The target was a DUF1488 domain-containing protein from Chitinolyticbacter meiyuanensis. Its site combined a stretch of strand with neighbouring loops and helices, presenting aromatic side chains alongside acidic ones. The binder was a nanobody, numbered here sequentially along its chain. All structures and effects on binding were computed, not measured, and may be mistaken.

Target sequence: MNAPIRFALGCSFDFDRNGVAFYATHNGEEILCLVSEEALQEHFGADGGAQAFIDAFEFHRIEIERVAEKRIRNGDQEPIMLVSRDF

Starting nanobody: QVQLQESGGGLVQAGGSLRLSCAASGQTFSISLMGWFRQAPGKEREFVALIVLSTGKTYYADSVQGRFTISRDNAETTVYLQMNSLKPEDTAVYYCAANESKLVSGSDDFDYWGQGTQVTVSS

Here is the predicted structure of the unmutated complex.
């Protein structure tokens, strides 16, 4: 039986990594995930400033988290970086 | 502690231009982001433009893209907003904002705010 992956409700735009940062918990460990501003612009329609990227993430959260979950279960290295090609 | 002072607001005819300035003082070495927001009467404060001080990367609201330009003066920790092709709907109080962290959860999550400067665009 696979351990559950839970996603925290909060998110932030990260101006160092240029994307929306969000966290998952798996096996009691916190996992940093990030979806790039490029992906949010190209795939999810974000435009403008940080709030637009955050809004696009929140509106499409289920799809974005599903992709992140697959990467986490694959054992991919943190941070889990989701770019345009992942969608 | 950081303090922000806006200047450059005023009354301008539609189609005109204004340049806003925001001077930061105090412990300015800790500031990573500076930007501009605006609030028209009866509306929520909205994002206008932002610059990442370390890289110079800029972000703009869709409503001002191509008309407004944010820039900086590295020597003084001062940012500018050049506003061209002004429209009556640009009428608002313009606020400078600054943040120590490069992580921002929303427009009201900035650490420091100026008192605002009025921009009025007549038709």
């Amino acid at each position: 039986m696979n351990a559950p992956i839970r996603f925290a409700l909060g998110c932030s735009f990260d101006f160092d990594r240029n994307g929306v940062a969000f966290y998952a918990t798996h096996n009691g460990e916190e996992i940093l995930c990030l979806v790039s501003e490029e992906a949010l612009q190209e795939h999810f329609g974000a435009d403008g400033g940080a709030q637009a990227f955050i809004d696009a993430f929140e509106f499409h959260r289920i799809e974005i988290e599903r992709v992140a979950e697959k990467r986490i279960r694959n054992g991919d290295q943190e941070p889990i970086m989701l770019v345009s090609r992942d969608f | 502690q950081v303090q922000l002072q806006e200047s450059g607001g005023g009354l301008v005819q539609a189609g005109g231009s204004l340049r806003l300035s925001c001077a930061a003082s105090g412990q300015t070495f800790s500031i990573s982001l500076m930007g501009w927001f605006r609030q028209a009467p009866g509306k929520e404060r909205e994002f206008v433009a932002l610059i990442v001080l370390s890289t110079g990367k800029t972000y703009y609201a869709d409503s001002v893209q191509g008309r407004f330009t944010i820039s900086r003066d590295n020597a003084e920790t001062t940012v500018y907003l050049q506003m061209n092709s002004l429209k009556p709907e640009d009428t608002a109080v313009y606020y400078c904002a600054a943040n120590e962290s490069k992580l921002v959860s929303g427009s009201d999550d900035f650490d420091y705010w100026g008192q605002g400067t009025q921009v009025t665009v007549s038709s």

In the starting model, binder residues L33, L50, V52 and Y59 gathered around target F15, while CDR3 formed backbone hydrogen bonds with target F13 and F15. Each mutant was compared with the working design, the best found up to that point.

The substitution K57L, in CDR2, loosened the binder's predicted hold. The lysine had formed a salt bridge with target E37, which leucine could not supply. The mutant could not be placed reliably on the target, so the lost charge pair was only a likely cause.

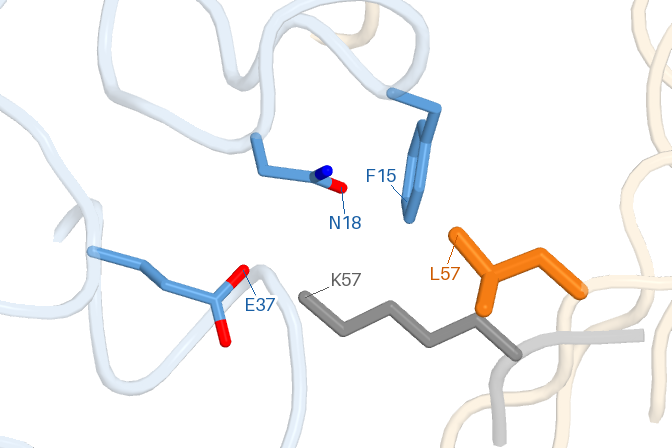
K57L beside target F15, N18 and E37, with the old side chain gray, the new one orange and target residues blue. Dashes in these pictures mark polar contacts in a single prediction; some don't hold up in repeat predictions, and the text doesn't count them.

The CDR3 mutant S105T roughly matched the working design in predicted binding and was not adopted. Serine had hydrogen-bonded to target S12, whereas threonine only grazed C11, S12, Q51 and I54. Binder K102 also lost its packing with target F15, and L103 with S12. The contacts did not explain why these losses cost so little.

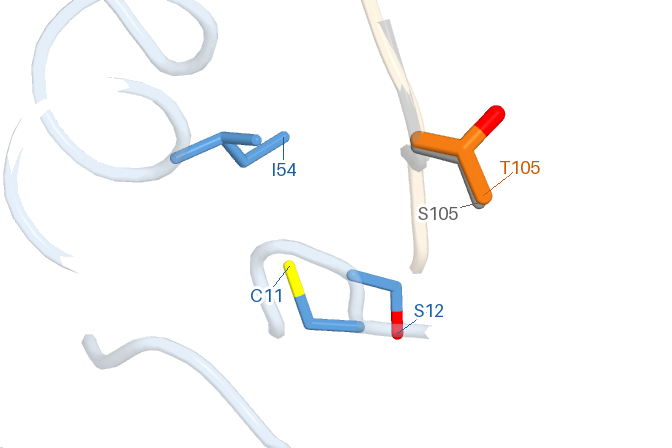
S105T with target C11, S12 and I54.

With Y59L, in CDR2, computed binding dropped. The tyrosine had rested against target F13, F15 and F53 and hydrogen-bonded to E37. The mutant had no dependable modelled position, but a shorter, branched side chain may have fitted poorly among these rings.

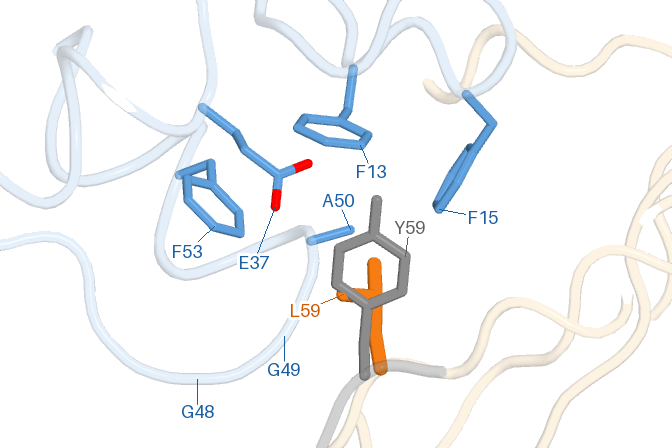
Y59L with target F13, F15, E37 and F53.

V52A, also in CDR2, reduced predicted engagement of the target. Valine had touched target F15, and removing its methyl groups probably left that ring less well covered, although the mutant's placement was too uncertain to show this.

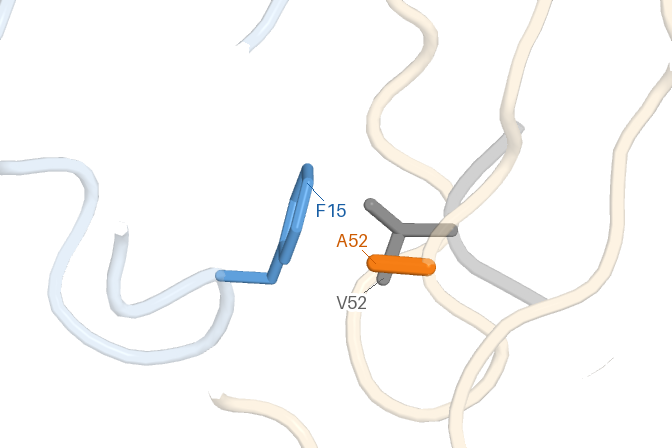
V52A with target F15.

The CDR3 mutant K102L gained predicted affinity and became the working design. Leucine kept the backbone hydrogen bond to target F15 and the packing against F15 and D16, but gave up lysine's salt bridge to D16. Exposed salt bridges often contribute little because water competes for both charges, and a nonpolar neighbour may have suited F15 better.

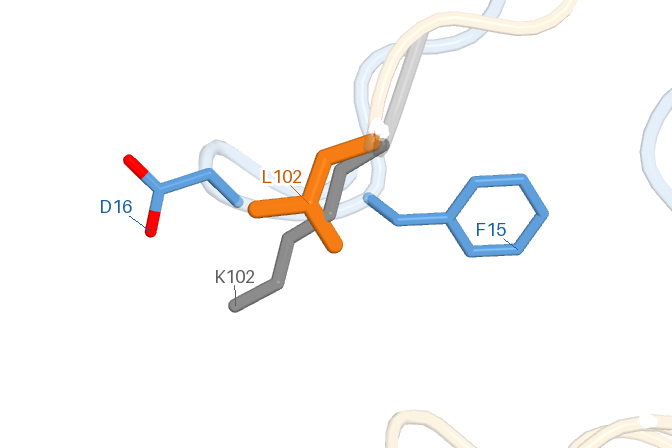
K102L with target F15 and D16.

V104L, further along CDR3, tightened the modelled hold and was carried forward. Like valine, leucine made a backbone hydrogen bond to target F13 and lay against F15, while binder L102 lost contact with D16. No new partner accounted for the gain, though the longer side chain may have filled the space beside F15 more fully.

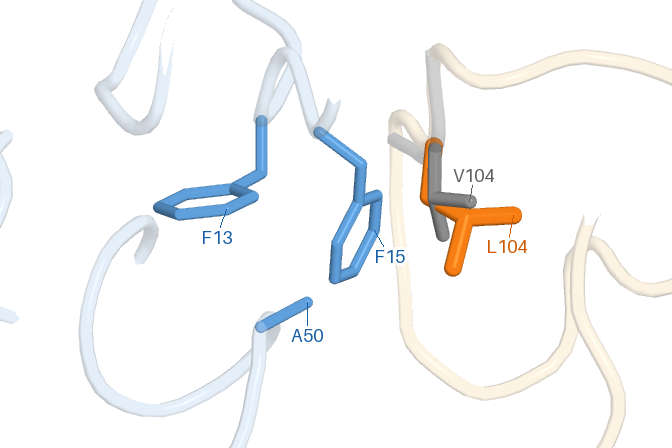
V104L with target F13, F15 and A50.

S105Y underperformed the working design in predicted binding. The tyrosine leaned against target S12 without reproducing serine's hydrogen bond, and binder L103 lost its own contact with S12. The ring was plausibly too bulky for this position.

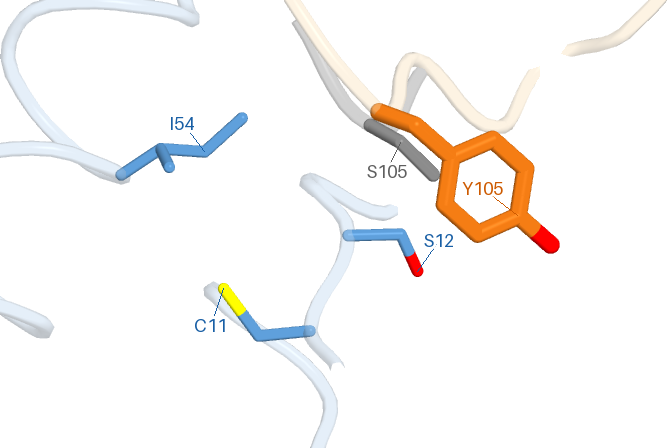
S105Y with target C11, S12 and I54.

Given K57Y, computed binding fell sharply. In the working design, the lysine hydrogen-bonded to target N18 as well as pairing with E37, whereas tyrosine made no lasting contact with the target. As with leucine, an uncharged side chain appeared unable to do the lysine's job.

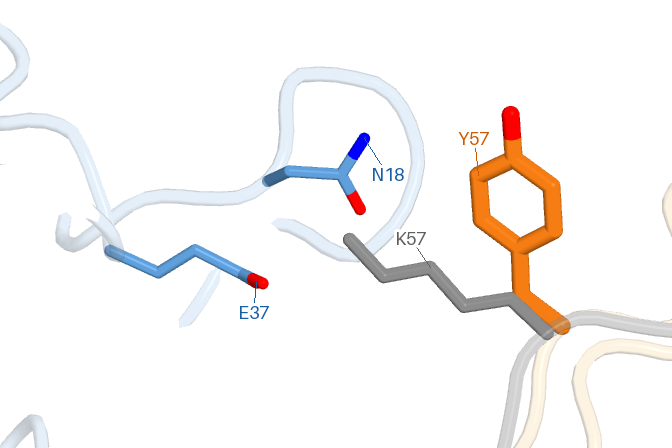
K57Y with target N18 and E37.

The effect of L50R, in CDR2, was a large reduction in predicted engagement. Leucine had formed part of the nonpolar surface meeting target F15. No credible arrangement emerged for the mutant, presumably because a long, charged side chain was hard to bury there.

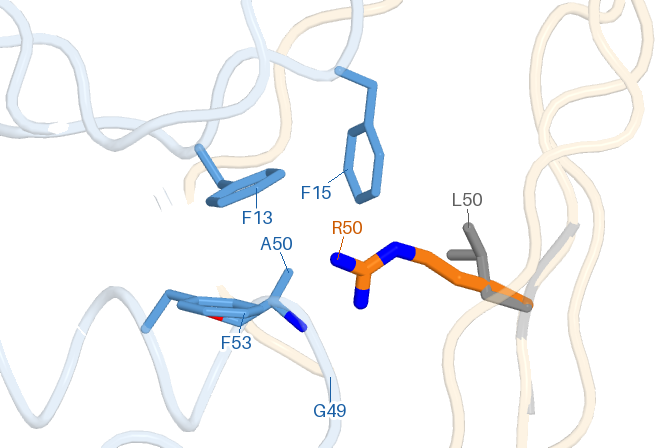
L50R laid onto the earlier design's pose, with target F13, F15, G49, A50 and F53.

Y59M was predicted to gain affinity, and it joined the working design. Methionine gave up tyrosine's hydrogen bonds to target N18 and E37, but kept contact with F13, F15 and F53 and added G49 and A50. Binder K57 also settled against F15 and N18. A flexible, unbranched chain may have followed this surface in a way that leucine, tried in an earlier background, could not.

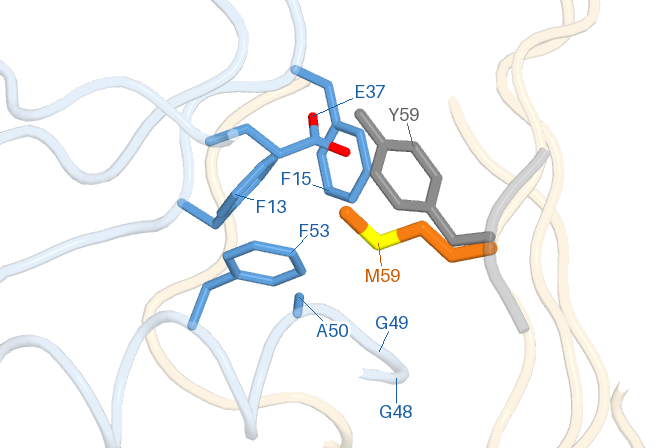
Y59M with target F13, F15, E37, G49, A50 and F53.

K57R left the predicted hold looser. Arginine preserved the salt bridge to target E37 and hydrogen-bonded to N18, and binder S107 gained a hydrogen bond to Q51, but lysine's packing against F15 and N18 disappeared. Positive charge alone therefore seemed insufficient, with the slimmer lysine fitting better.

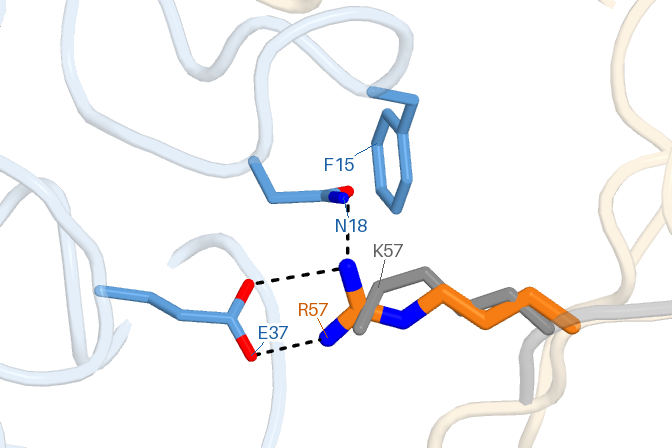
K57R with target F15, N18 and E37.

S105V fell far short of the working design in computed binding. Valine lost serine's hydrogen bond to target S12 and merely brushed C11, S12 and I54, while binder L103 again lost contact with S12. Since the similarly shaped threonine had been tolerated without that bond, the position seemed to favor a small, polar side chain.

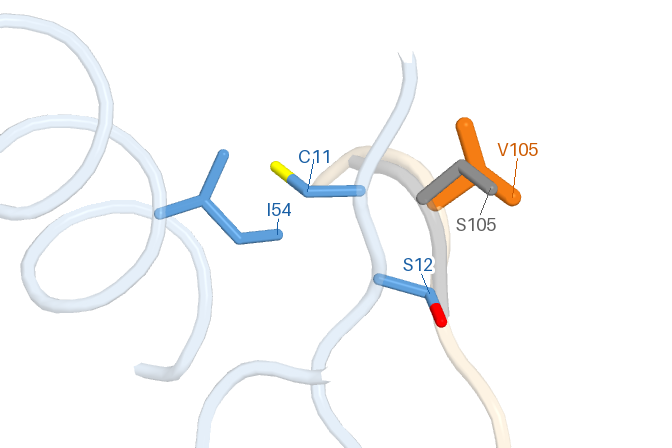
S105V with target C11, S12 and I54.

With V52I, predicted binding dropped steeply. Valine had lain against target F15, but the isoleucine mutant found no trustworthy placement. Together with the alanine result, this suggested a space closely matched to valine.

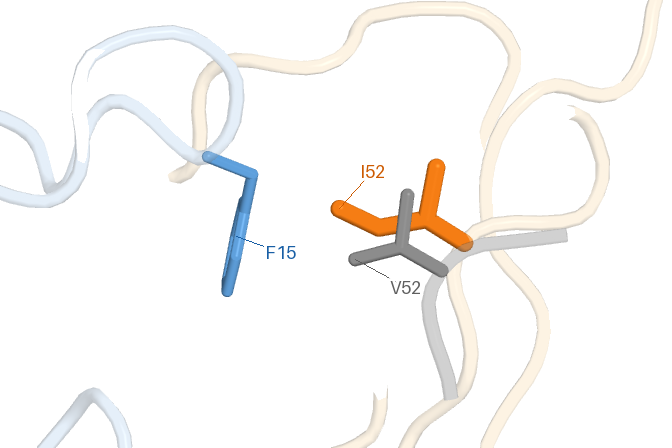
V52I with target F15.

M59V greatly reduced modelled engagement. Methionine had spanned target F13, F15, G49, A50 and F53, and the mutant's position on the target was unresolved. Valine probably lacked the reach, in keeping with the poor showing of leucine, another short, branched residue.

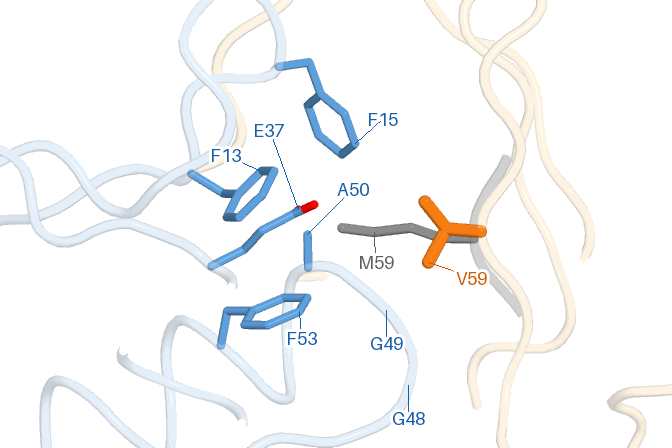
M59V with target F13, F15, G49, A50 and F53.

The CDR3 mutant S107D gained computed affinity and was retained. Aspartate kept serine's backbone hydrogen bond and packing with target Q51, and added a hydrogen bond from its side chain to the Q51 backbone. Carboxylates are good acceptors for backbone amides, so this added bond was the likely source of the gain.

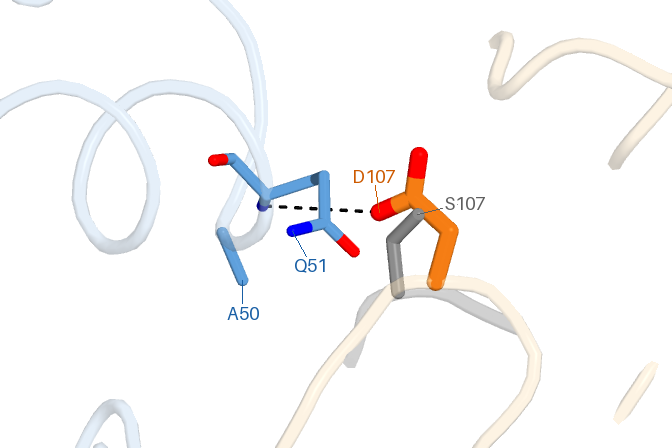
S107D with target A50 and Q51.

V52I, tried again with D107 in place, made the predicted hold much looser. This time isoleucine was modelled against target F15, as valine had been, but binder K57 lost its packing with N18 and its salt bridge to E37. The extra bulk may have disturbed the nearby lysine.

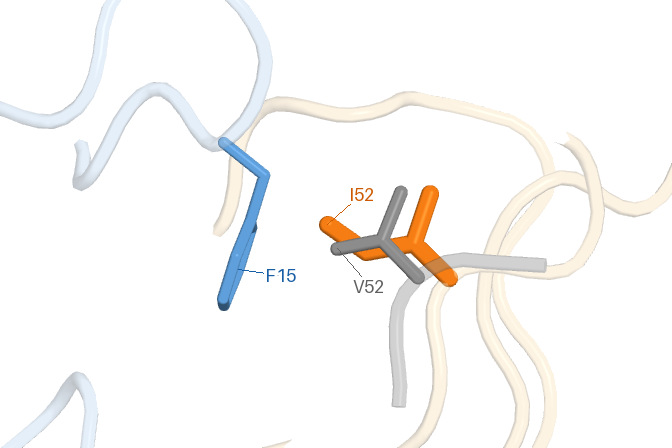
V52I in the design carrying D107, with target F15.

The best design overall carried Y59M, K102L, V104L and S107D. Its predicted binding was far better than that of the starting nanobody, and its interface was modelled with confidence.

Final nanobody: QVQLQESGGGLVQAGGSLRLSCAASGQTFSISLMGWFRQAPGKEREFVALIVLSTGKTMYADSVQGRFTISRDNAETTVYLQMNSLKPEDTAVYYCAANESLLLSGDDDFDYWGQGTQVTVSS

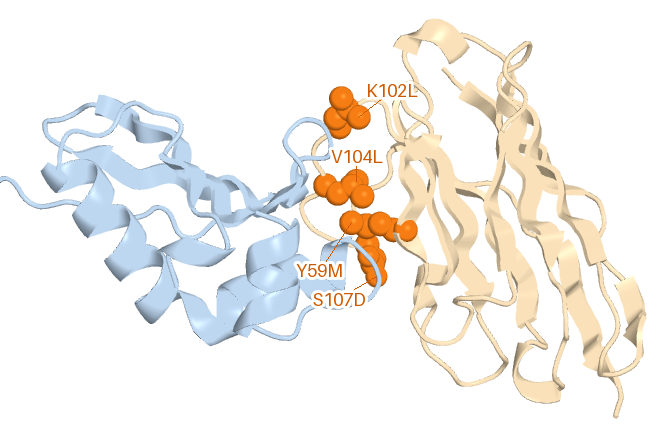
The final complex, with the target pale blue, the binder pale orange and side chains that differ from the start as orange spheres.

What this target wanted, according to the predictions, was chiefly a well-fitted nonpolar surface around its F15. Binder L33, L50, V52, M59, L102 and L104 supplied it, while CDR3 hydrogen-bonded to the backbone of target F13 and F15. The models favored leucine at binder positions 102 and 104, valine at 52, and a long, flexible methionine at 59 to reach target F13 and F53. Among the polar contacts, they favored lysine at 57 for target E37, a small polar residue at 105 beside S12, and aspartate at 107 for the Q51 backbone. The salt bridge to target D16 appeared dispensable. The changes to avoid were arginine at 50, a smaller or larger residue at 52, short branched chains at 59, bulky or nonpolar residues at 105, and replacement of the lysine at 57, even by arginine.